User: The target is the B12-binding N-terminal domain of the methanol-corrinoid protein from Methanosarcina barkeri.

Target sequence: AEELYPKDELIYPIAKAIFEGEEDDVVEGLQAAIEAGKDPIDLIDDALMVGMGVVIRLYDEGVIFLPNVMMSADAMLEGIEYCKENSGATPKTKG

Starting antibody Fv, with heavy (HC) and light (LC) chains each numbered sequentially: VH: QVQLVQSGAEVKKPGASVKVSCKAFGYTFTNYHIHWVRQAPGQGLEWVGWIYPGDGKTNYAQKFQGRVTMTRDTSISTAYMELSRLRSDDTAVYYCARTDPYDPRLLALDYWGQGTMVTVSS VL: DIQMTQSPSSVSASVGDRVTIACRASQSVYFLLNWYQQRPGKAPQLLIYAADDLLSGVPSRFSGSGSGTDFTLTINSLQPEDFATYYCQQVDSSPWTFGGGTKLEIK

Expert: All structures and binding outcomes here are computed predictions, not measurements.

User: What happens with HC P101D and LC S94H?

Expert: Predicted affinity falls, so the starting design stays. In CDR-H3, HC Pro101 rests against target Phe65 and hydrogen-bonds through its backbone to target Phe65 and Asn68. Aspartate keeps the packing but loses the bonds, perhaps because the proline ring holds the loop in position. LC His94 in CDR-L3 gains a hydrogen bond to target Glu61, though its own effect cannot be separated.

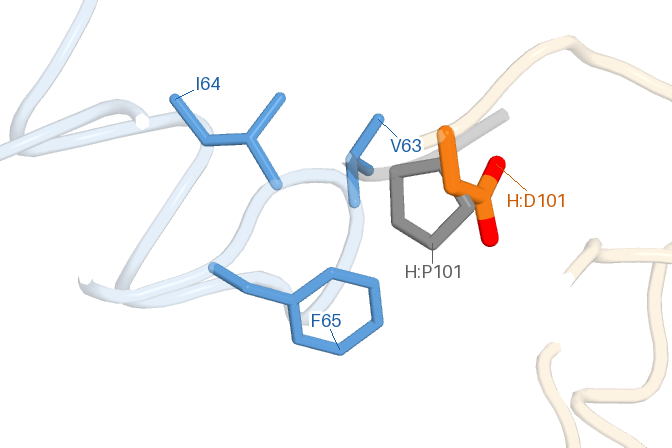
HC P101D beside target Val63, Ile64 and Phe65, with the old side chain gray, the new one orange and target residues blue. Throughout, dashed lines are the polar contacts of just the one model drawn; the text follows the consensus of the predictions, so the two can differ.

User: And HC R105Y?

Expert: It lowers predicted affinity and is dropped. HC Arg105 in CDR-H3 lies against target Glu20 and forms a salt bridge with Glu22. Tyrosine reaches both glutamates but offers only a neutral hydrogen bond in place of the bridge, suggesting that this acidic patch prefers a positive charge.

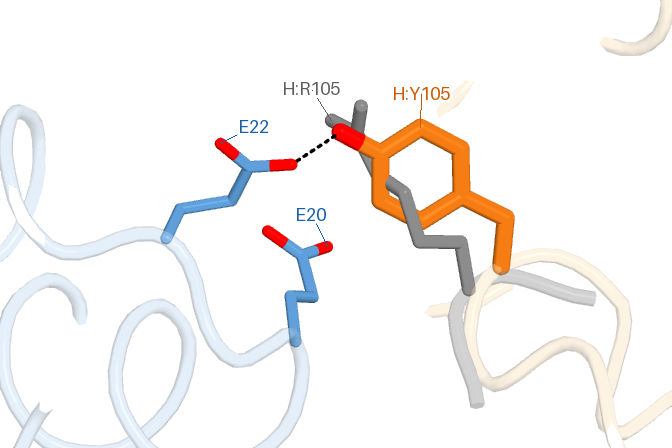
HC R105Y with target Glu20 and Glu22.

User: What about HC Y102N?

Expert: Predicted affinity is about the same, and the start remains the best design so far. The ring of HC Tyr102 in CDR-H3 lies against target Phe65 and Pro67, whereas the smaller asparagine only grazes them and Asn68. That aromatic packing seems to bring little net benefit.

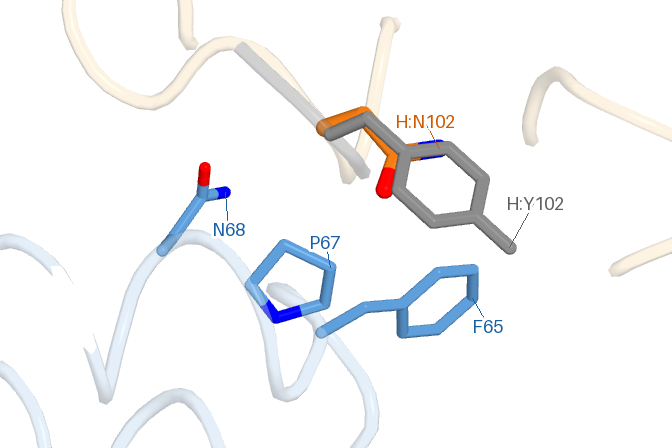
HC Y102N near target Phe65, Pro67 and Asn68.

User: How do HC K57R and HC P104S fare together?

Expert: Predicted affinity rises, and both substitutions are carried forward. In CDR-H2, HC Lys57 hardly reaches target Gly62, while arginine settles against target Phe65. In CDR-H3, HC Ser104 gives up proline's contact with target Glu20, stays against Phe19 and Asn68, and adds a hydrogen bond to the Phe19 backbone, which proline cannot donate. Either substitution could account for the gain.

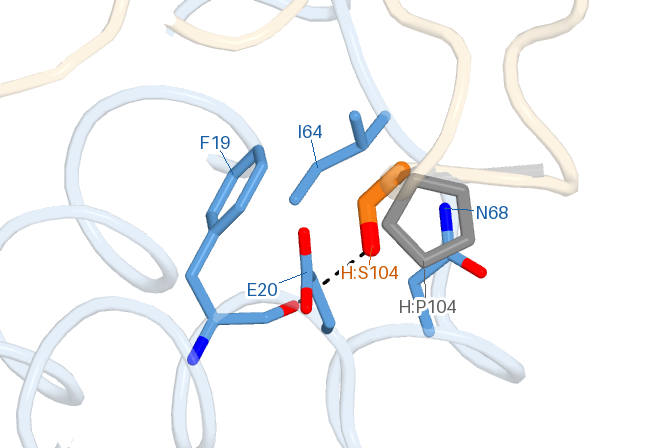
HC P104S among target Phe19, Glu20, Ile64 and Asn68.

User: From there, what do HC R57K and HC S104A do?

Expert: They leave predicted affinity roughly level, so neither is kept. HC Lys57 loses the contact with target Phe65. HC Ala104 lacks serine's bond to target Phe19, but fits against Phe19, Ile64 and Asn68 and bonds to Asn68 through its backbone. A small residue may serve here even without a hydroxyl.

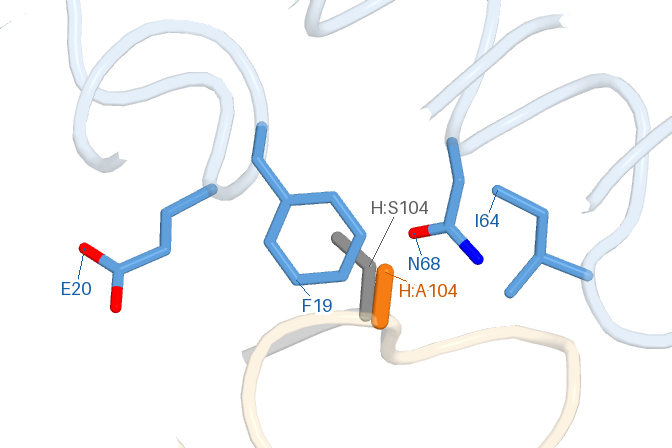
HC S104A with target Phe19, Glu20, Ile64 and Asn68.

User: What about HC Y102N with HC S104P?

Expert: Predicted affinity probably falls, and the best design so far stands. HC Asn102 largely withdraws from target Phe65 and Pro67, while HC Pro104 regains target Glu20 but loses the bond to the Phe19 backbone. Loosening two nearby points of CDR-H3 may outweigh new LC contacts with target Tyr12 and Val54.

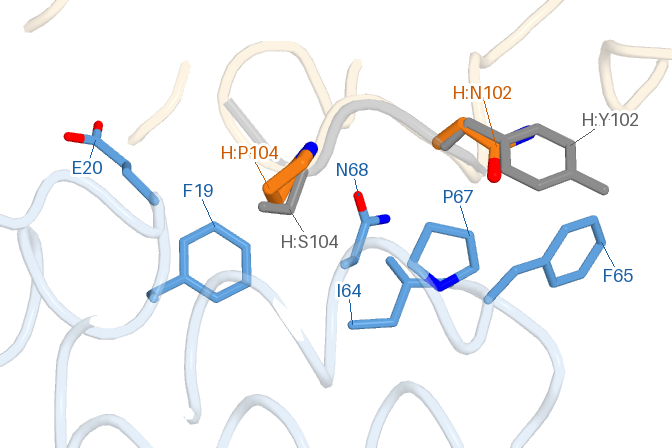
HC S104P and HC Y102N beside target Phe19, Glu20, Phe65, Pro67 and Asn68.

User: And HC Y52M?

Expert: There is no clear change in predicted affinity, so tyrosine stays. Either side chain at this CDR-H2 position leans on target Phe65, suggesting that a flexible nonpolar chain can stand in for the ring. Nearby, HC Arg57 gains a hydrogen bond to the backbone of target Asp60, without evident benefit.

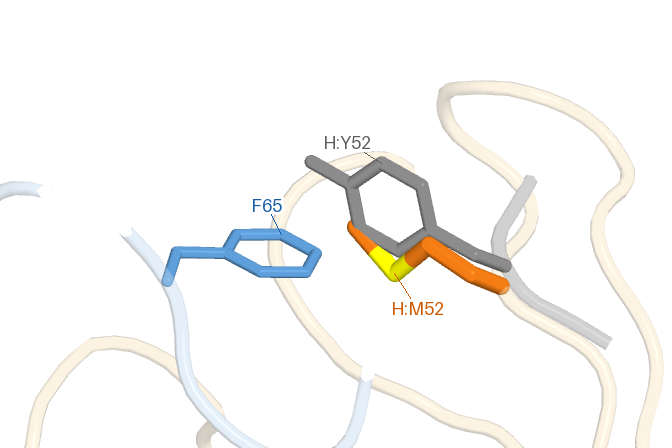
HC Y52M next to target Phe65.

User: What comes of HC Y102D with HC S104P?

Expert: A fall in predicted affinity is likely, and the pair is set aside. HC Asp102 only skims target Phe65 and Pro67, and HC Pro104 again removes the bond to target Phe19. HC Arg105 also loses its salt bridge with target Glu22. Extra negative charge may suit this acidic target poorly, but the design does not isolate that.

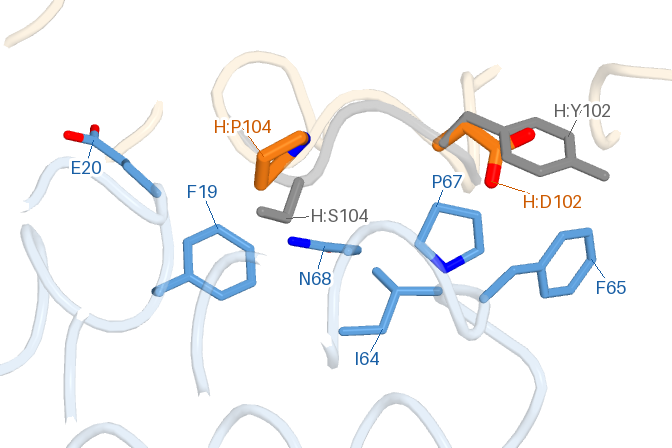
HC S104P and HC Y102D near target Phe19, Glu20, Phe65, Pro67 and Asn68.

User: How about HC S104T and HC R105K?

Expert: Predicted affinity holds steady, and neither is adopted. Both preserve the local chemistry: threonine, with a hydroxyl like serine's, keeps the bond to the target Phe19 backbone and also touches Ile64. Lysine, positive like arginine, keeps the salt bridge to target Glu22.

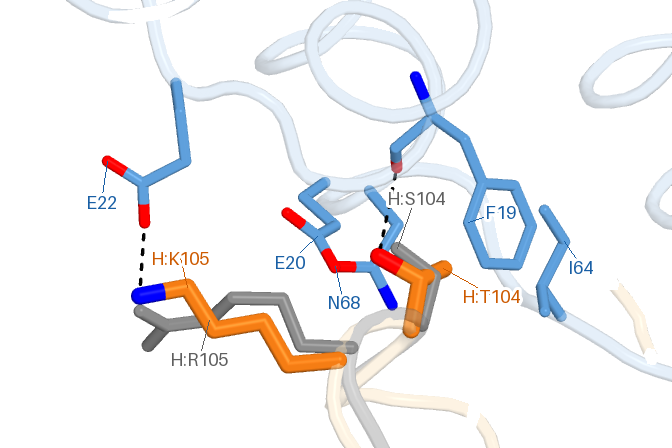
HC S104T and HC R105K with target Phe19, Glu20, Glu22, Ile64 and Asn68.

User: What do HC P53A and LC Y30M give?

Expert: They raise predicted affinity, making this the best design so far. In CDR-L1, LC Tyr30 sits against target Val50 and Val54, whereas methionine spans target Tyr12 and Val54. Its flexible side chain may fit better between these helical residues. HC position 53 in CDR-H2 has no lasting target contact as proline or alanine, though it could influence the loop's shape, so the credit belongs to the pair.

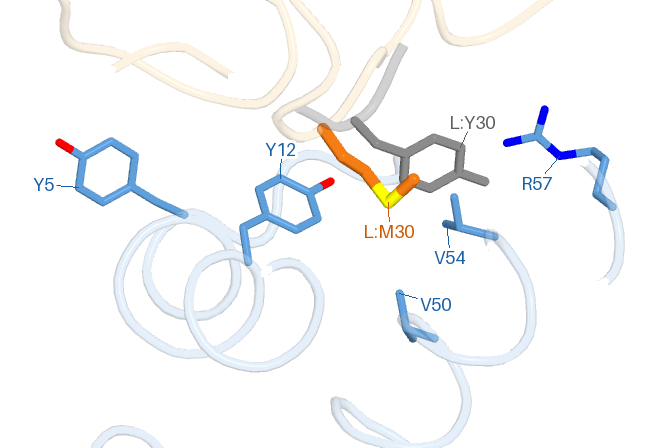
LC Y30M among target Tyr5, Tyr12, Val50, Val54 and Arg57.

User: What if that design takes HC S104P and LC M30Y?

Expert: Predicted affinity falls, so serine and methionine remain. HC Pro104 still touches target Phe19 and Asn68 but forfeits serine's hydrogen bonds to both. LC Tyr30 meets target Val50 as well as Tyr12 and Val54, so touching more residues is not enough. HC Ala53 is still present, indicating that at least one of the replaced residues matters.

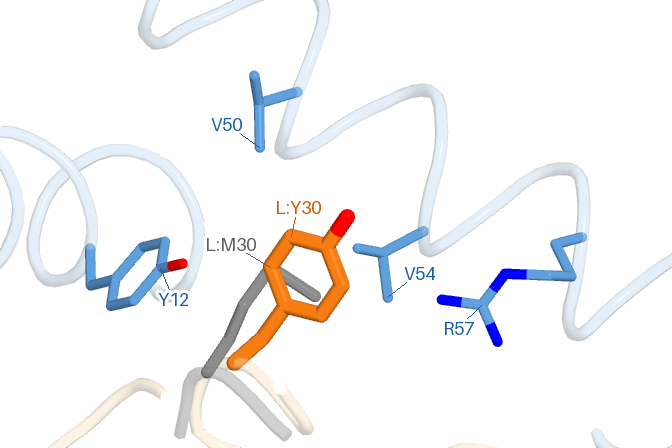
LC M30Y with target Tyr12, Val50, Val54 and Arg57.

User: And LC F31I with LC W96F?

Expert: This design has lower predicted affinity and is not kept. LC Phe31 in CDR-L1 covers target Ala15, Lys16 and Phe19 along a helix, while isoleucine reaches only Lys16. LC Ala50 also loses its backbone bond to that lysine. In CDR-L3, LC Phe96 retains tryptophan's contact with target Val63. The contacts point toward the missing ring at LC 31, although neither substitution is tested alone.

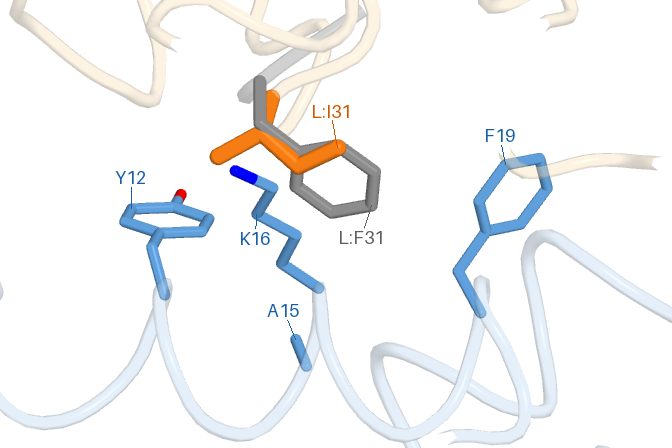
LC F31I beside target Tyr12, Ala15, Lys16 and Phe19.

User: What about LC D53Y and LC D92Y?

Expert: Predicted affinity hardly moves, and the aspartates stay. In CDR-L2, LC Asp53 forms a salt bridge with target Lys16 but sits near the like-charged Glu20; tyrosine touches both and hydrogen-bonds to Glu20. In CDR-L3, LC Tyr92 trades a salt bridge with target Arg57 for packing and keeps its backbone bond. The new contacts and relieved repulsion may offset the lost charge pairs.

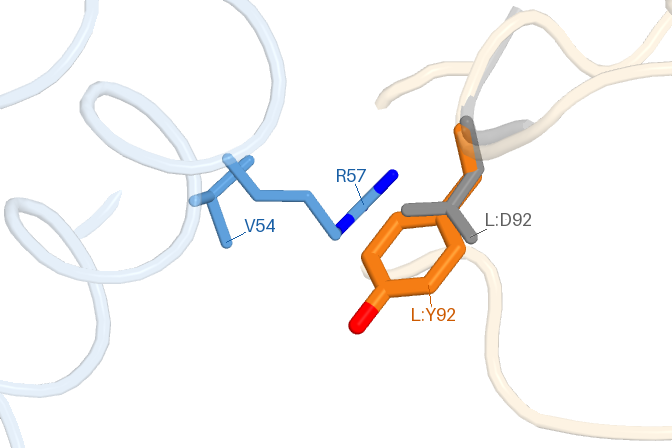
LC D92Y near target Val54 and Arg57.

User: How does HC S104P do alongside HC R105K?

Expert: Predicted affinity is essentially unchanged, as is the best design so far. HC Pro104 loses the hydrogen bonds to target Phe19 and Asn68, while HC Lys105 keeps the bridge to target Glu22 and adds packing there. LC Ser67 gains a bond to the backbone of target Asp8. These gains may compensate; in any case, proline at HC 104 is sometimes tolerated.

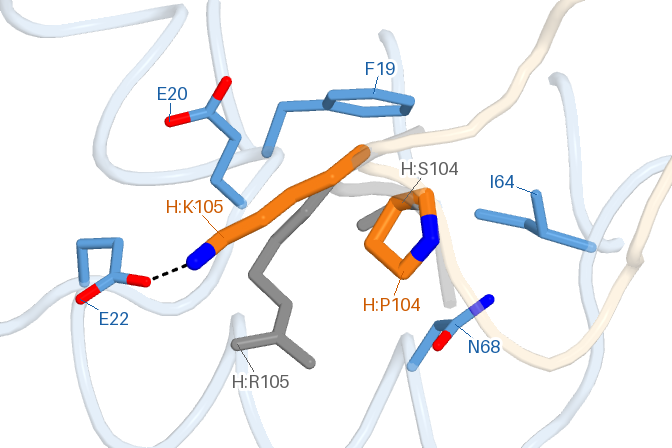
HC S104P and HC R105K beside target Phe19, Glu20, Glu22, Ile64 and Asn68.

User: And HC R105K alone?

Expert: It leaves predicted affinity about where it is, so arginine is retained. Lysine likewise lies against target Glu20 and pairs with Glu22. Given the fall with tyrosine, positive charge appears to matter more than which residue supplies it.

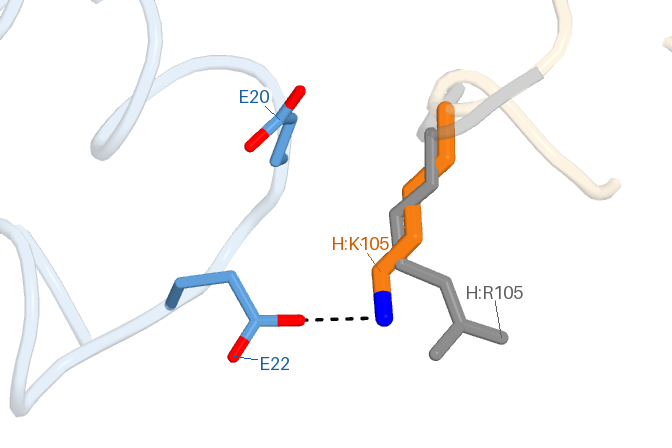
HC R105K next to target Glu20 and Glu22.

User: What happens with HC R57F and LC D52Y?

Expert: Predicted affinity falls slightly, and both are left out. HC Phe57 loses arginine's contact with target Phe65 and merely brushes Glu61. In CDR-L2, LC Tyr52 exchanges a salt bridge with target Lys16 for packing against Tyr12 and Lys16, and LC Ser28 loses its bond to target Tyr12. The new rings apparently do not quite repay these losses.

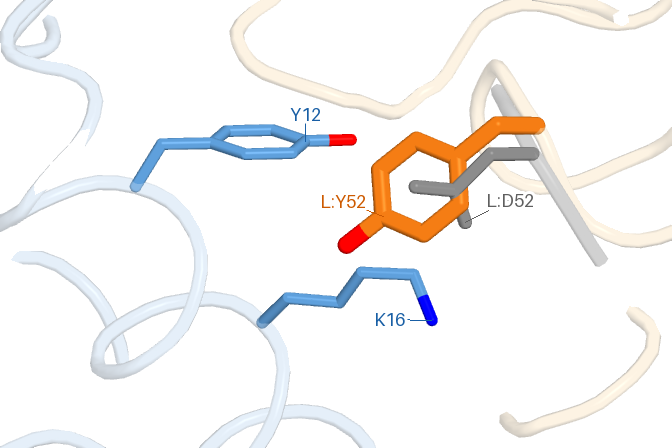
LC D52Y with target Tyr12 and Lys16.

User: What does HC Y102N do in the best design so far?

Expert: Predicted affinity rises, and the substitution is kept. HC Asn102 gives up target Pro67 but here stays against Phe65, and LC Ser67 in the framework gains a hydrogen bond to target Asp8. These contacts do not fully explain the gain. The same substitution is neutral in the starting design, so its value seems to depend on the surrounding residues.

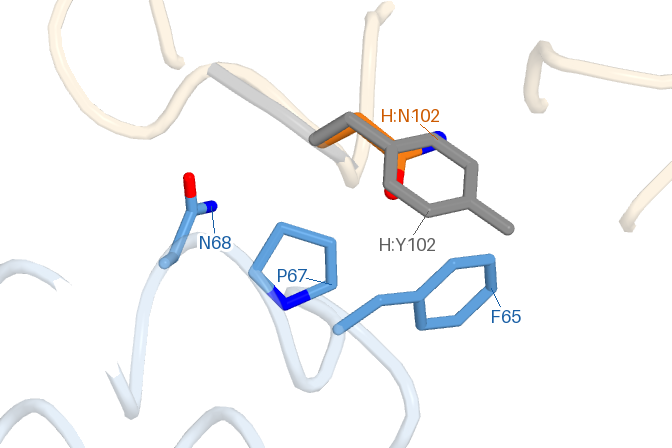
HC Y102N beside target Phe65, Pro67 and Asn68.

User: Which design is best overall?

Expert: That one, carrying HC P53A, K57R, Y102N and P104S with LC Y30M. Its predicted affinity is far above the start's, and its interface is modelled with confidence.

Its sequence: VH: QVQLVQSGAEVKKPGASVKVSCKAFGYTFTNYHIHWVRQAPGQGLEWVGWIYAGDGRTNYAQKFQGRVTMTRDTSISTAYMELSRLRSDDTAVYYCARTDPNDSRLLALDYWGQGTMVTVSS VL: DIQMTQSPSSVSASVGDRVTIACRASQSVMFLLNWYQQRPGKAPQLLIYAADDLLSGVPSRFSGSGSGTDFTLTINSLQPEDFATYYCQQVDSSPWTFGGGTKLEIK

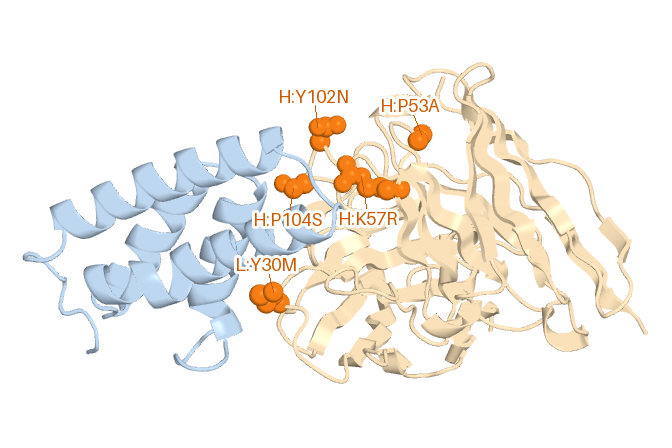
The whole final complex, with the target pale blue, the binder pale orange and side chains that differ from the start as orange spheres.

User: What does this target want from a binder?

Expert: The predictions favor nonpolar cover on two patches. At the target's Gly62 to Phe65 loop, HC His33, Trp50, Tyr52, Pro101 and Leu107 and LC Trp96 provide it, with methionine also acceptable at HC 52. On the helices bearing target Tyr12, Phe19 and Val54, the favored set is flexible LC Met30, aromatic LC Phe31 and LC Leu32.

In CDR-H3, they favor a small residue able to hydrogen-bond at HC 104, arginine or lysine at HC 105 for target Glu22, and, in the final setting, asparagine at HC 102. LC Asp52 and Asp53 pair with target Lys16, and LC Asp92 with target Arg57, though tyrosines at LC 53 and 92 are tolerated together.

The predictions argue against losing the positive charge at HC 105. On the less direct evidence of paired substitutions, they also discourage aspartate at HC 101 or 102, shrinking the aromatic residues at LC 31 and 96, placing rings at HC 57 and LC 52, and, in most combinations, proline at HC 104.